The target is the phenylalanyl-tRNA synthase alpha chain from Gammaproteobacteria, represented by this sequence: MLVLLLEEFLDKSKSEETMQHLKELADKAKSAINSIENNSLVALDEIRVEYFGKKGHFTQLMQELRNIAAEERPIVGAKINEVKQLVLEFLNTKKAEWEQAELNAKLEKERIDVTLPGKKIEKADYTQLP

The starting binder is a 125-residue nanobody: QVQLVESGGGSVQAGGSLRLSCAASGYTVSRLAVGWFRQAPGKEREGVAALDPSRGSTYYADSVKGRFTVSLDNAKNTVYLQMNSLKPEDTALYYCAALLFSDDGYYGGGVDFYWGQGTQVTVSA

Modelled complex:
């Protein structure tokens, strides 16, 4: 009776520690992404490697599953995987946004370089009616 | 690597039964920690049941205890979820997932997680 109760308590404690570590890691990753200056795609890729690479923080967090009760491992592992994917989606959304902004700036610069000053006159718009 | 394919979903009246299958390929299912999950529209995915074949231990969410049973067929490399006394609240997309610990050594071993594609279960009142 007492030994079984202690084992159950210890197993729950390990699962809770891993879930807390997951929350902290996700928050740190989002904070690091939000702290990037100048929309640096290089800095963004460095964060991707740091968190999602083969030796990355999320990959290492999966190793903690070895300390969790065997029947709970798929449940906790699924949560780690889901949170990992949400953070990765956030990162990829930023990547796409910053890549599009970079492309738009390049296209605008190319348009200005080849466009005569009068091209905006050709944009006179008579359709701005109610 | 490991592929998981769910089947057995469908529509059933409340009180009915369904058996879901999770067929594994690329690895022996008896060496995997396998879980069943479900996601209803507008809700987060939740764990429903899990099996550790090496220890024979199981987990069930409180909402399904006594109604759902997880089991293993080693010959077919398949894990089953028997769902009895189904309720409309059990309507969801059901997934299996597997966790693999590897000891292929240069990095001290790895842990990989594999999802199936999901199978729909709809329970009518």
């Amino acid at each position: 009776m007492l030994v079984l109760l202690l084992e159950e308590f210890l197993d729950k404690s390990k699962s809770e520690e891993t879930m807390q570590h997951l929350k902290e890691l996700a928050d740190k990753a989002k904070s690091a992404i939000n702290s990037i200056e100048n929309n640096s795609l290089v800095a963004l890729d460095e964060i991707r490697v740091e968190y999602f690479g083969k030796k990355g923080h999320f990959t290492q967090l999966m190793q903690e599953l070895r300390n969790i009760a065997a029947e709970e491992r798929p449940i906790v592992g699924a949560k780690i995987n889901e949170v990992k994917q949400l953070v990765l989606e956030f990162l990829n959304t930023k990547k796409a946004e910053w890549e599009q902004a970079e492309l738009n700036a390049k296209l605008e610069k190319e348009r200005i370089d080849v466009t005569l000053p009068g091209k905006k006159i050709e944009k006179a718009d008579y359709t701005q009616l109610p | 690597q490991v592929q998981l394919v769910e089947s057995g979903g469908g529509s059933v009246q409340a009180g009915g039964s369904l058996r879901l299958s999770c067929a594994a390929s690329g690895y022996t299912v008896s060496r995997l920690a396998v879980g069943w999950f479900r996601q209803a529209p507008g809700k987060e995915r939740e764990g429903v049941a899990a099996l550790d074949p090496s220890r024979g231990s199981t987990y069930y969410a409180d909402s399904v205890k006594g109604r759902f049973t997880v089991s293993l067929d080693n010959a077919k490399n398949t894990v089953y979820l028997q769902m009895n006394s189904l309720k409309p609240e059990d309507t969801a997309l059901y997934y299996c997932a597997a966790l693999l610990f590897s000891d292929d050594g240069y990095y001290g071993g790895g842990v990989d997680f594999y999802w199936g594609q999901g199978t729909q279960v709809t329970v009518s009142a």

The site is a helical surface, drawn mostly from target residues M62 to E82. It mixes nonpolar side chains (M62, L65, A70, P74, I75, A78) with polar ones (Q63, N81) and charges of both signs (R66, E71, R73, K79, E82). Numbering runs sequentially along each chain and follows no antibody scheme.

All structures and binding effects here are computed predictions, not measurements. Each round mutates the best design so far, called the template. The first template is the starting nanobody, which the model cannot place on the target with confidence.

Round 1 makes D52I in the binder's CDR2 loop, and against the target it is predicted to make for a worse binder. The mutation trades a small, negatively charged side chain for a branched hydrocarbon. Neither version settles into a reliable position on the target, so there are no contacts to explain the difference. The starting design remains the template.

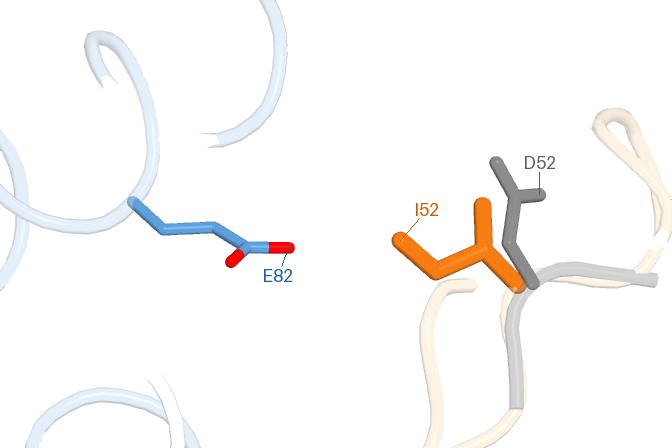
Binder mutation D52I is shown with target E82, with the old side chain in gray, the new one in orange and the target in blue. In every panel, a dashed line is a polar contact in that particular model; the text goes by what most predictions agree on, which may be fewer bonds.

Round 2 swaps A33N into CDR1 of the template, and the change greatly boosts predicted binding. Where the alanine design had no dependable placement, the nanobody now docks, with N33 resting against target P74. Asparagine reaches farther than alanine and offers a flat, neutral amide, which plausibly helps seat the loop against the proline ring. A33N is carried forward.

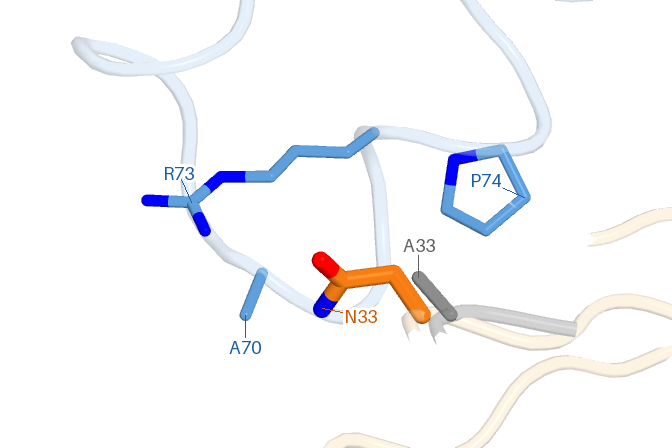
Binder mutation A33N is shown with target A70, R73 and P74.

Round 3 tries F113L in CDR3, and versus the template this variant is predicted to be the stronger binder. The phenylalanine lay against target P74, G77 and A78, whereas the leucine meets target N81, farther along the helix. Leucine is still hydrophobic but is smaller and more adaptable than a rigid ring, so it may fit this surface more comfortably. Notice that touching more residues need not mean a better fit. F113L joins the template.

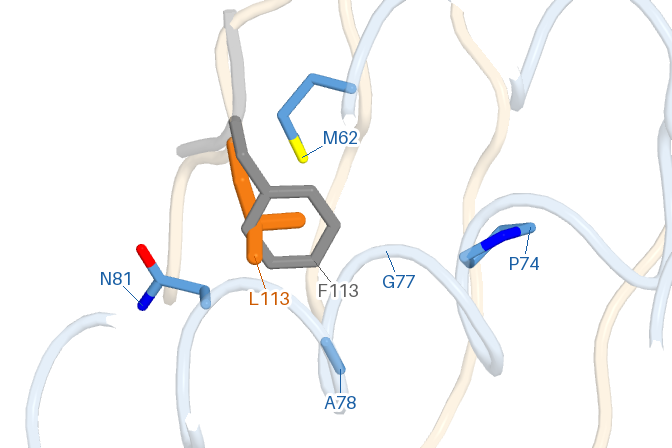
Binder mutation F113L is shown with target M62, P74, G77, A78 and N81.

Round 4 combines F101W, G109Q and V111I in CDR3, and per the model they severely impair recognition of the target. In the template, F101 sits against target L65, R66 and R73, the G109 backbone hydrogen-bonds to target Q63, and V111 touches target M62 and Q63. The variant has no reliable docking. All three replacements add bulk at the interface, so crowding is a reasonable guess, but no single mutation can be blamed. The set is discarded.

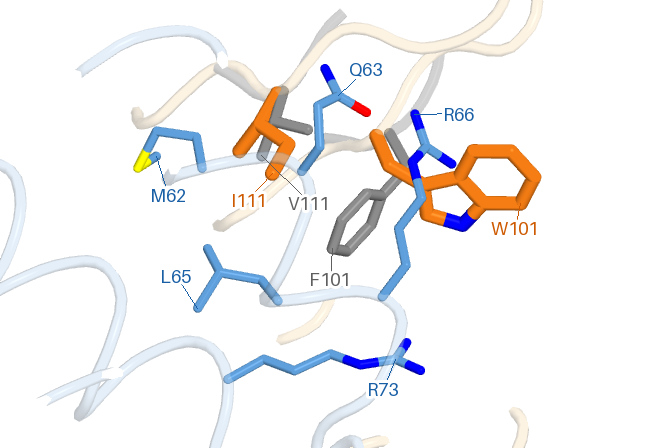
Binder mutations V111I and F101W are shown with target M62, Q63, L65, R66 and R73.

Round 5 brings L51V and S54R in CDR2 together with Y107G in CDR3, after which the binder is expected to gain affinity over the template. Binder residue 51 only grazes target E71 as either leucine or valine, and residue 54 makes no lasting contact before or after. Y107 leaned on target K55, a contact that glycine gives up. These contacts do not explain the gain. Altered loop shape or charge could contribute, but the three effects cannot be separated. All three mutations are carried forward.

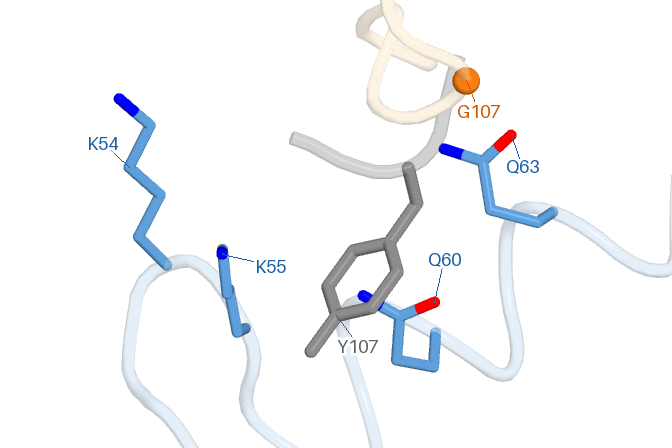
Binder mutation Y107G is shown with target K54, K55, Q60 and Q63.

Round 6 introduces P53T in CDR2, and the nanobody becomes a much weaker binder in the prediction. P53 only brushes target A70, yet with threonine the model can no longer place the binder reliably. So light a contact hardly accounts for the loss. Proline restricts the backbone, and it may hold CDR2 in a shape that presents its neighbours to the target. The template keeps P53.

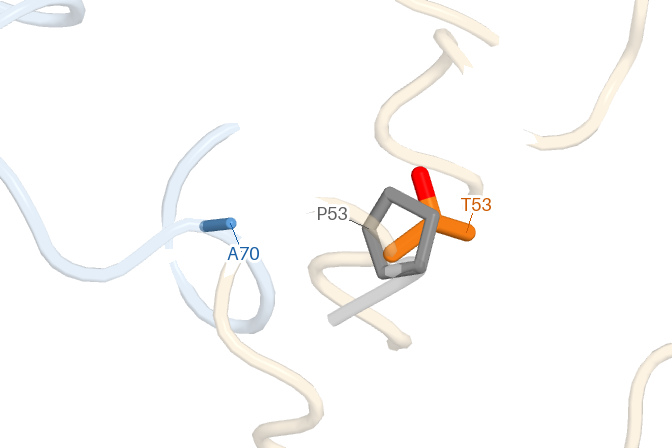
Binder mutation P53T is shown with target A70.

Round 7 tests V111P in CDR3, which makes for an essentially unchanged binder in the model. Proline covers target M62 and Q63 just as valine did. Elsewhere, binder D103 gains a salt bridge to target R66 and L113 picks up target P74 and G77, while the G109 backbone loses its hydrogen bond to target Q63. The gains and the loss appear to balance, and either compact nonpolar residue seems to serve. The template retains V111.

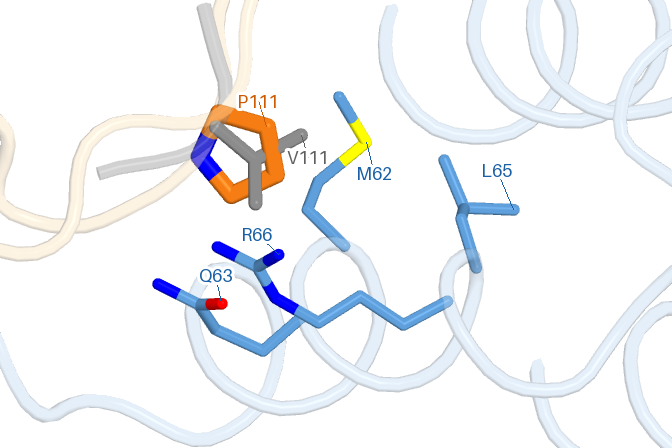
Binder mutation V111P is shown with target M62, Q63, L65 and R66.

Round 8 swaps F101Y into CDR3, and the change sharply impairs predicted binding. F101 nestles against target L65, R66 and R73, whereas the tyrosine variant finds no trustworthy placement. Arginine has a hydrocarbon stem and a flat head, so two arginines and a leucine can make a good seat for a phenyl ring. Tyrosine adds only a hydroxyl, which may lack either room or a hydrogen-bond partner there. F101 stays.

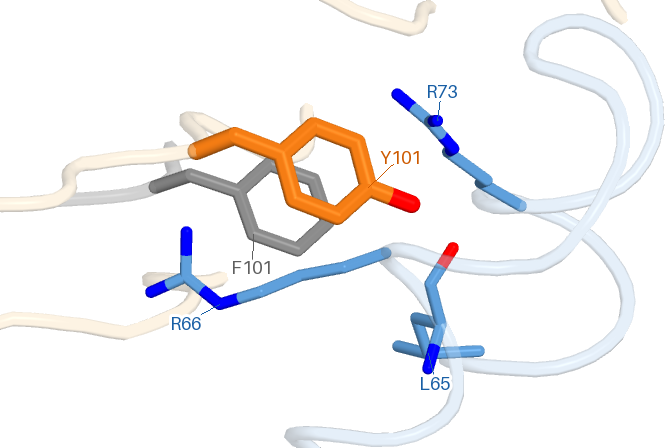
Binder mutation F101Y is shown with target L65, R66 and R73.

Round 9 makes L99N in CDR3, and versus the template the variant is computed to be by far the weaker binder. L99 contacts target L65, R73 and P74, sharing part of its patch with binder F101. With asparagine, the docking becomes uncertain. The two side chains are similar in size and branching, which suggests that the trouble is a polar amide in a place suited to hydrocarbon. The mutation is dropped.

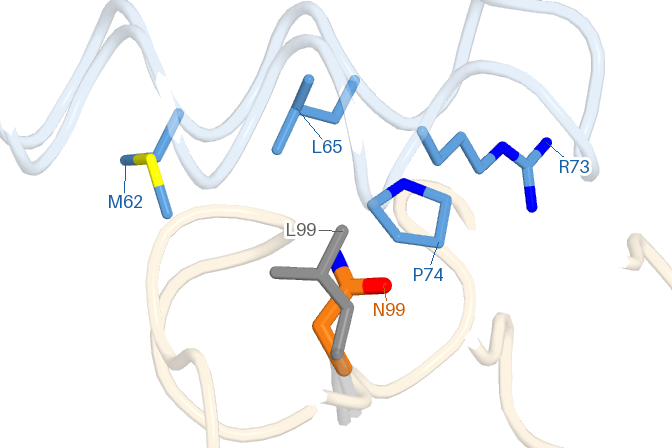
Binder mutation L99N is shown with target M62, L65, R73 and P74.

Round 10 tries L99P at the same position, and per the model it greatly impairs recognition of the target. Again the leucine's contacts with target L65, R73 and P74 give way to an unresolved complex. Proline is nonpolar, but it has less reach, constrains the backbone and lacks an amide hydrogen. Taken with round 9, this suggests that both leucine's shape and its hydrophobicity matter. L99 stays.

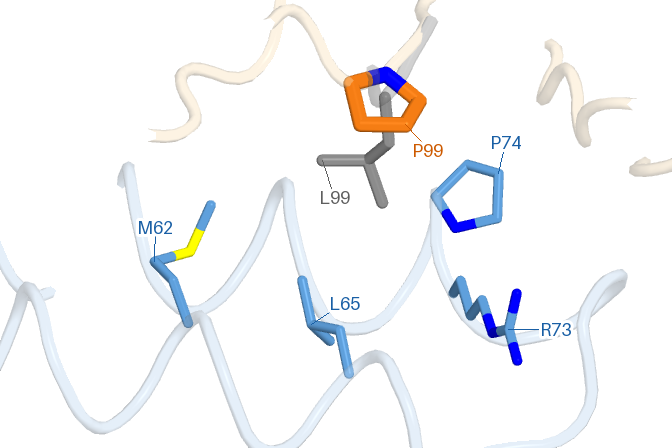
Binder mutation L99P is shown with target M62, L65, R73 and P74.

Round 11 makes T58A in CDR2, after which the binder is expected to roughly match the template in affinity. Both side chains merely skim target E71, and a new contact between binder A50 and target P74 brings no clear benefit. The threonine's hydroxyl and methyl groups seem to contribute little here. The template is unchanged.

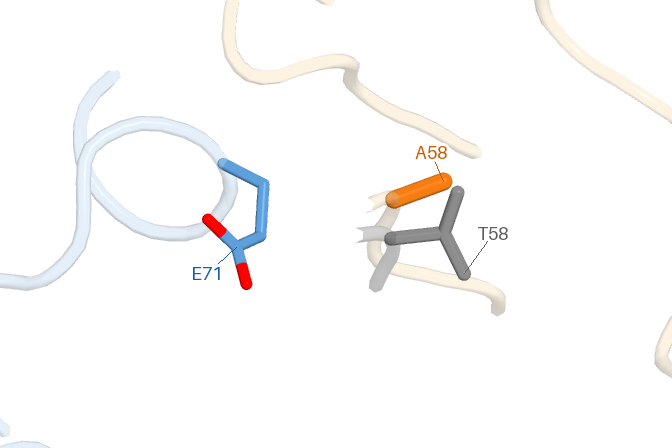
Binder mutation T58A is shown with target E71.

Round 12 introduces S102N in CDR3, and the modelled binder becomes neither appreciably tighter nor weaker. Serine and asparagine each make only glancing contact with target R66. Elsewhere, binder E44 is no longer close to the like charge of target E82, while L99 loses its contact with target R73. Relief of repulsion may offset the lost packing. S102 is retained.

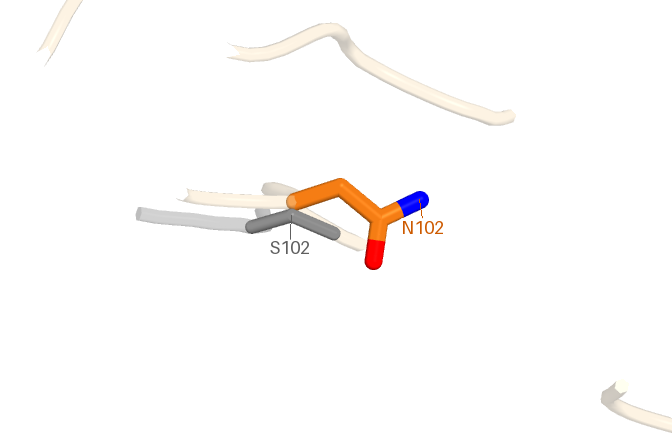
Binder mutation S102N is shown in close-up.

Round 13 tests N33D in CDR1, which is predicted to make for a far worse binder. In the template, N33 lies against target R73 and P74. Aspartate keeps the proline contact and forms a salt bridge with that arginine. The binder's G110 backbone also gains a hydrogen bond to target R66, while L113 loses a contact it has by now made with target A78.

On paper this looks like a fair trade, so the contacts alone do not explain the drop. One possibility is that stripping water from a charged carboxylate costs more than the salt bridge repays. The template keeps N33.

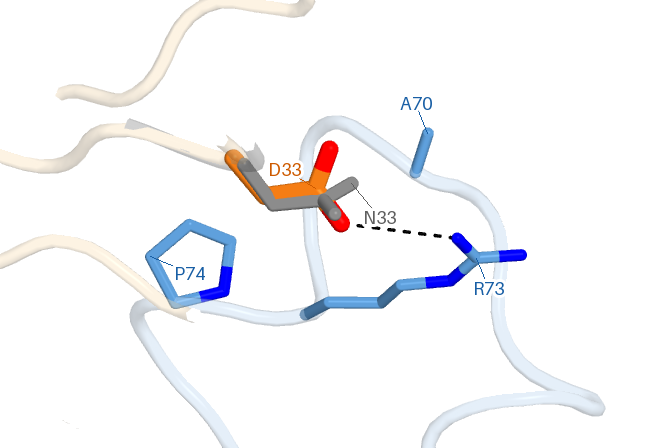
Binder mutation N33D is shown with target A70, R73 and P74.

Round 14 swaps V34L into CDR1, and the change does not noticeably alter predicted binding. Either residue scarcely reaches target P74. Two hydrogen bonds appear, from binder N33 to target R73 and from the G109 backbone to target R66. Such bonds often just replace bonds to water, which may be why they add so little. V34 stays in the template.

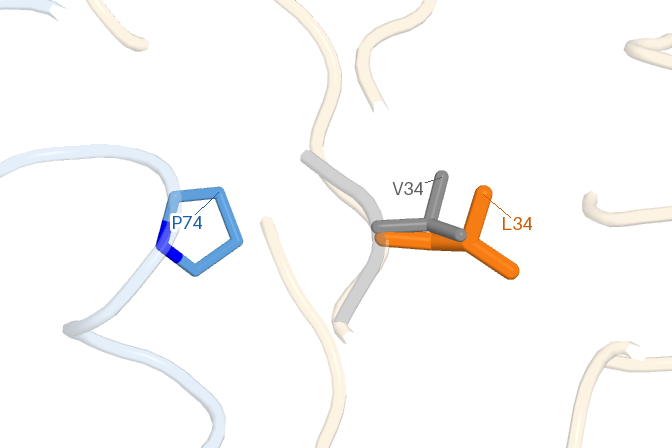
Binder mutation V34L is shown with target P74.

Round 15 tries L113R in CDR3, and versus the template the variant is predicted to be much the weaker binder. L113 rests on the methyl group of target A78, while the arginine variant cannot be placed with confidence. A long, charged side chain is probably a poor match for this small nonpolar contact. The mutation is set aside.

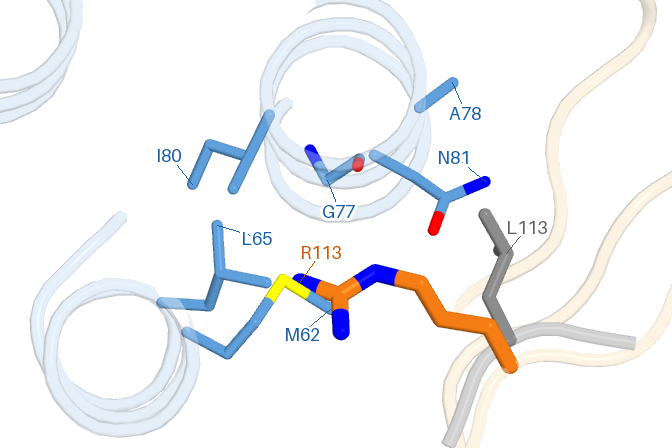
Binder mutation L113R is shown with target M62, L65, G77, A78, I80 and N81.

Round 16 makes L113Y, and per the model it badly impairs recognition of the target. The contact with target A78 is replaced by no dependable binding arrangement. Leucine has now outperformed phenylalanine, arginine and tyrosine, all of them larger, which points to limited room. The polar ends of arginine and tyrosine may add a further cost. L113 stays.

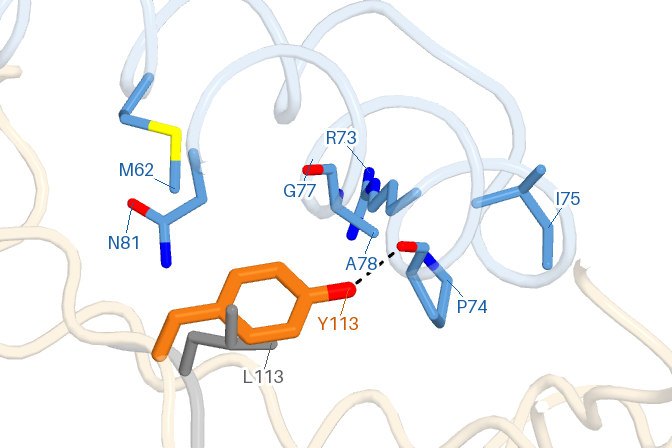
Binder mutation L113Y is shown with target residues including P74, G77, A78 and N81.

Round 17 combines N33Q in CDR1 with G109A and V111G in CDR3, after which the binder shows a large loss in computed affinity. The template has N33 against target R73 and P74, the G109 backbone bonded to target Q63, and V111 against target M62 and Q63. The variant has no settled position. Glutamine may overreach, alanine may hinder a turn that glycine allows, and V111G removes a packing side chain, but this round cannot tell those causes apart. None of the three is kept.

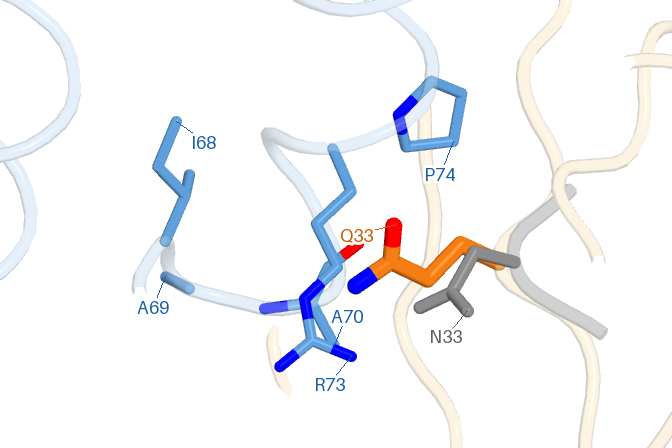
Binder mutation N33Q is shown with target I68, A69, A70, R73 and P74.

The best design overall is the template established in round 5, carrying A33N, L51V, S54R, Y107G and F113L. It is predicted to bind far better than the start, although its modelled interface is only moderately confident.

Its sequence is: QVQLVESGGGSVQAGGSLRLSCAASGYTVSRLNVGWFRQAPGKEREGVAAVDPRRGSTYYADSVKGRFTVSLDNAKNTVYLQMNSLKPEDTALYYCAALLFSDDGYGGGGVDLYWGQGTQVTVSA

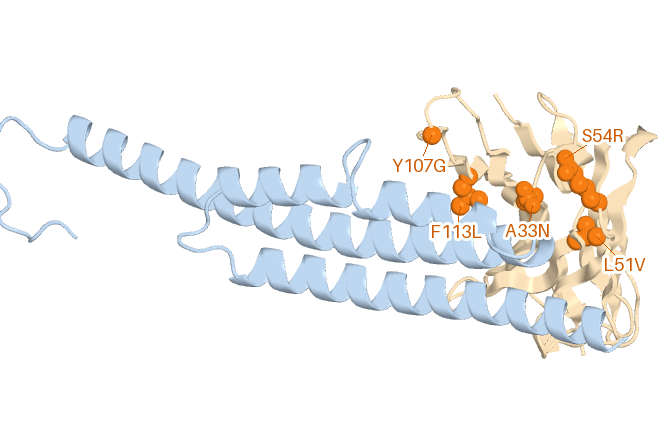
The whole final complex is shown with the target in pale blue, the binder in pale orange and the side chains that differ from the start as orange spheres.

Against this target, the predictions favor a closely fitted, mostly nonpolar face. Binder L99 and F101 cover the patch around target L65 and R73, where leucine and an unsubstituted phenyl ring do best among the residues tried. Position 33 prefers neutral asparagine against target R73 and P74, position 113 prefers a medium aliphatic side chain near target A78, and position 111 accepts valine or proline against target M62 and Q63.

Around these, framework F37 meets target P74, I75 and A78, and framework W115 also meets that alanine. Binder A50, D52, S57 and Y59 gather around target E71, with S57 supplying a hydrogen bond. Of these supporting residues only D52 is mutated, and only before a reliable complex emerges, so their preferences remain open. The same goes for any benefit of easing the like-charge pairs, binder D52 with target E71 and binder E44 with target E82.

The predictions tolerate the modest changes tried at binder positions 34, 58 and 102. They favor keeping P53 and, less certainly, G109, which is only ever changed alongside other residues. They argue against a negative charge at 33, asparagine or proline at 99, a ring hydroxyl at 101, and bulky or charged side chains at 113.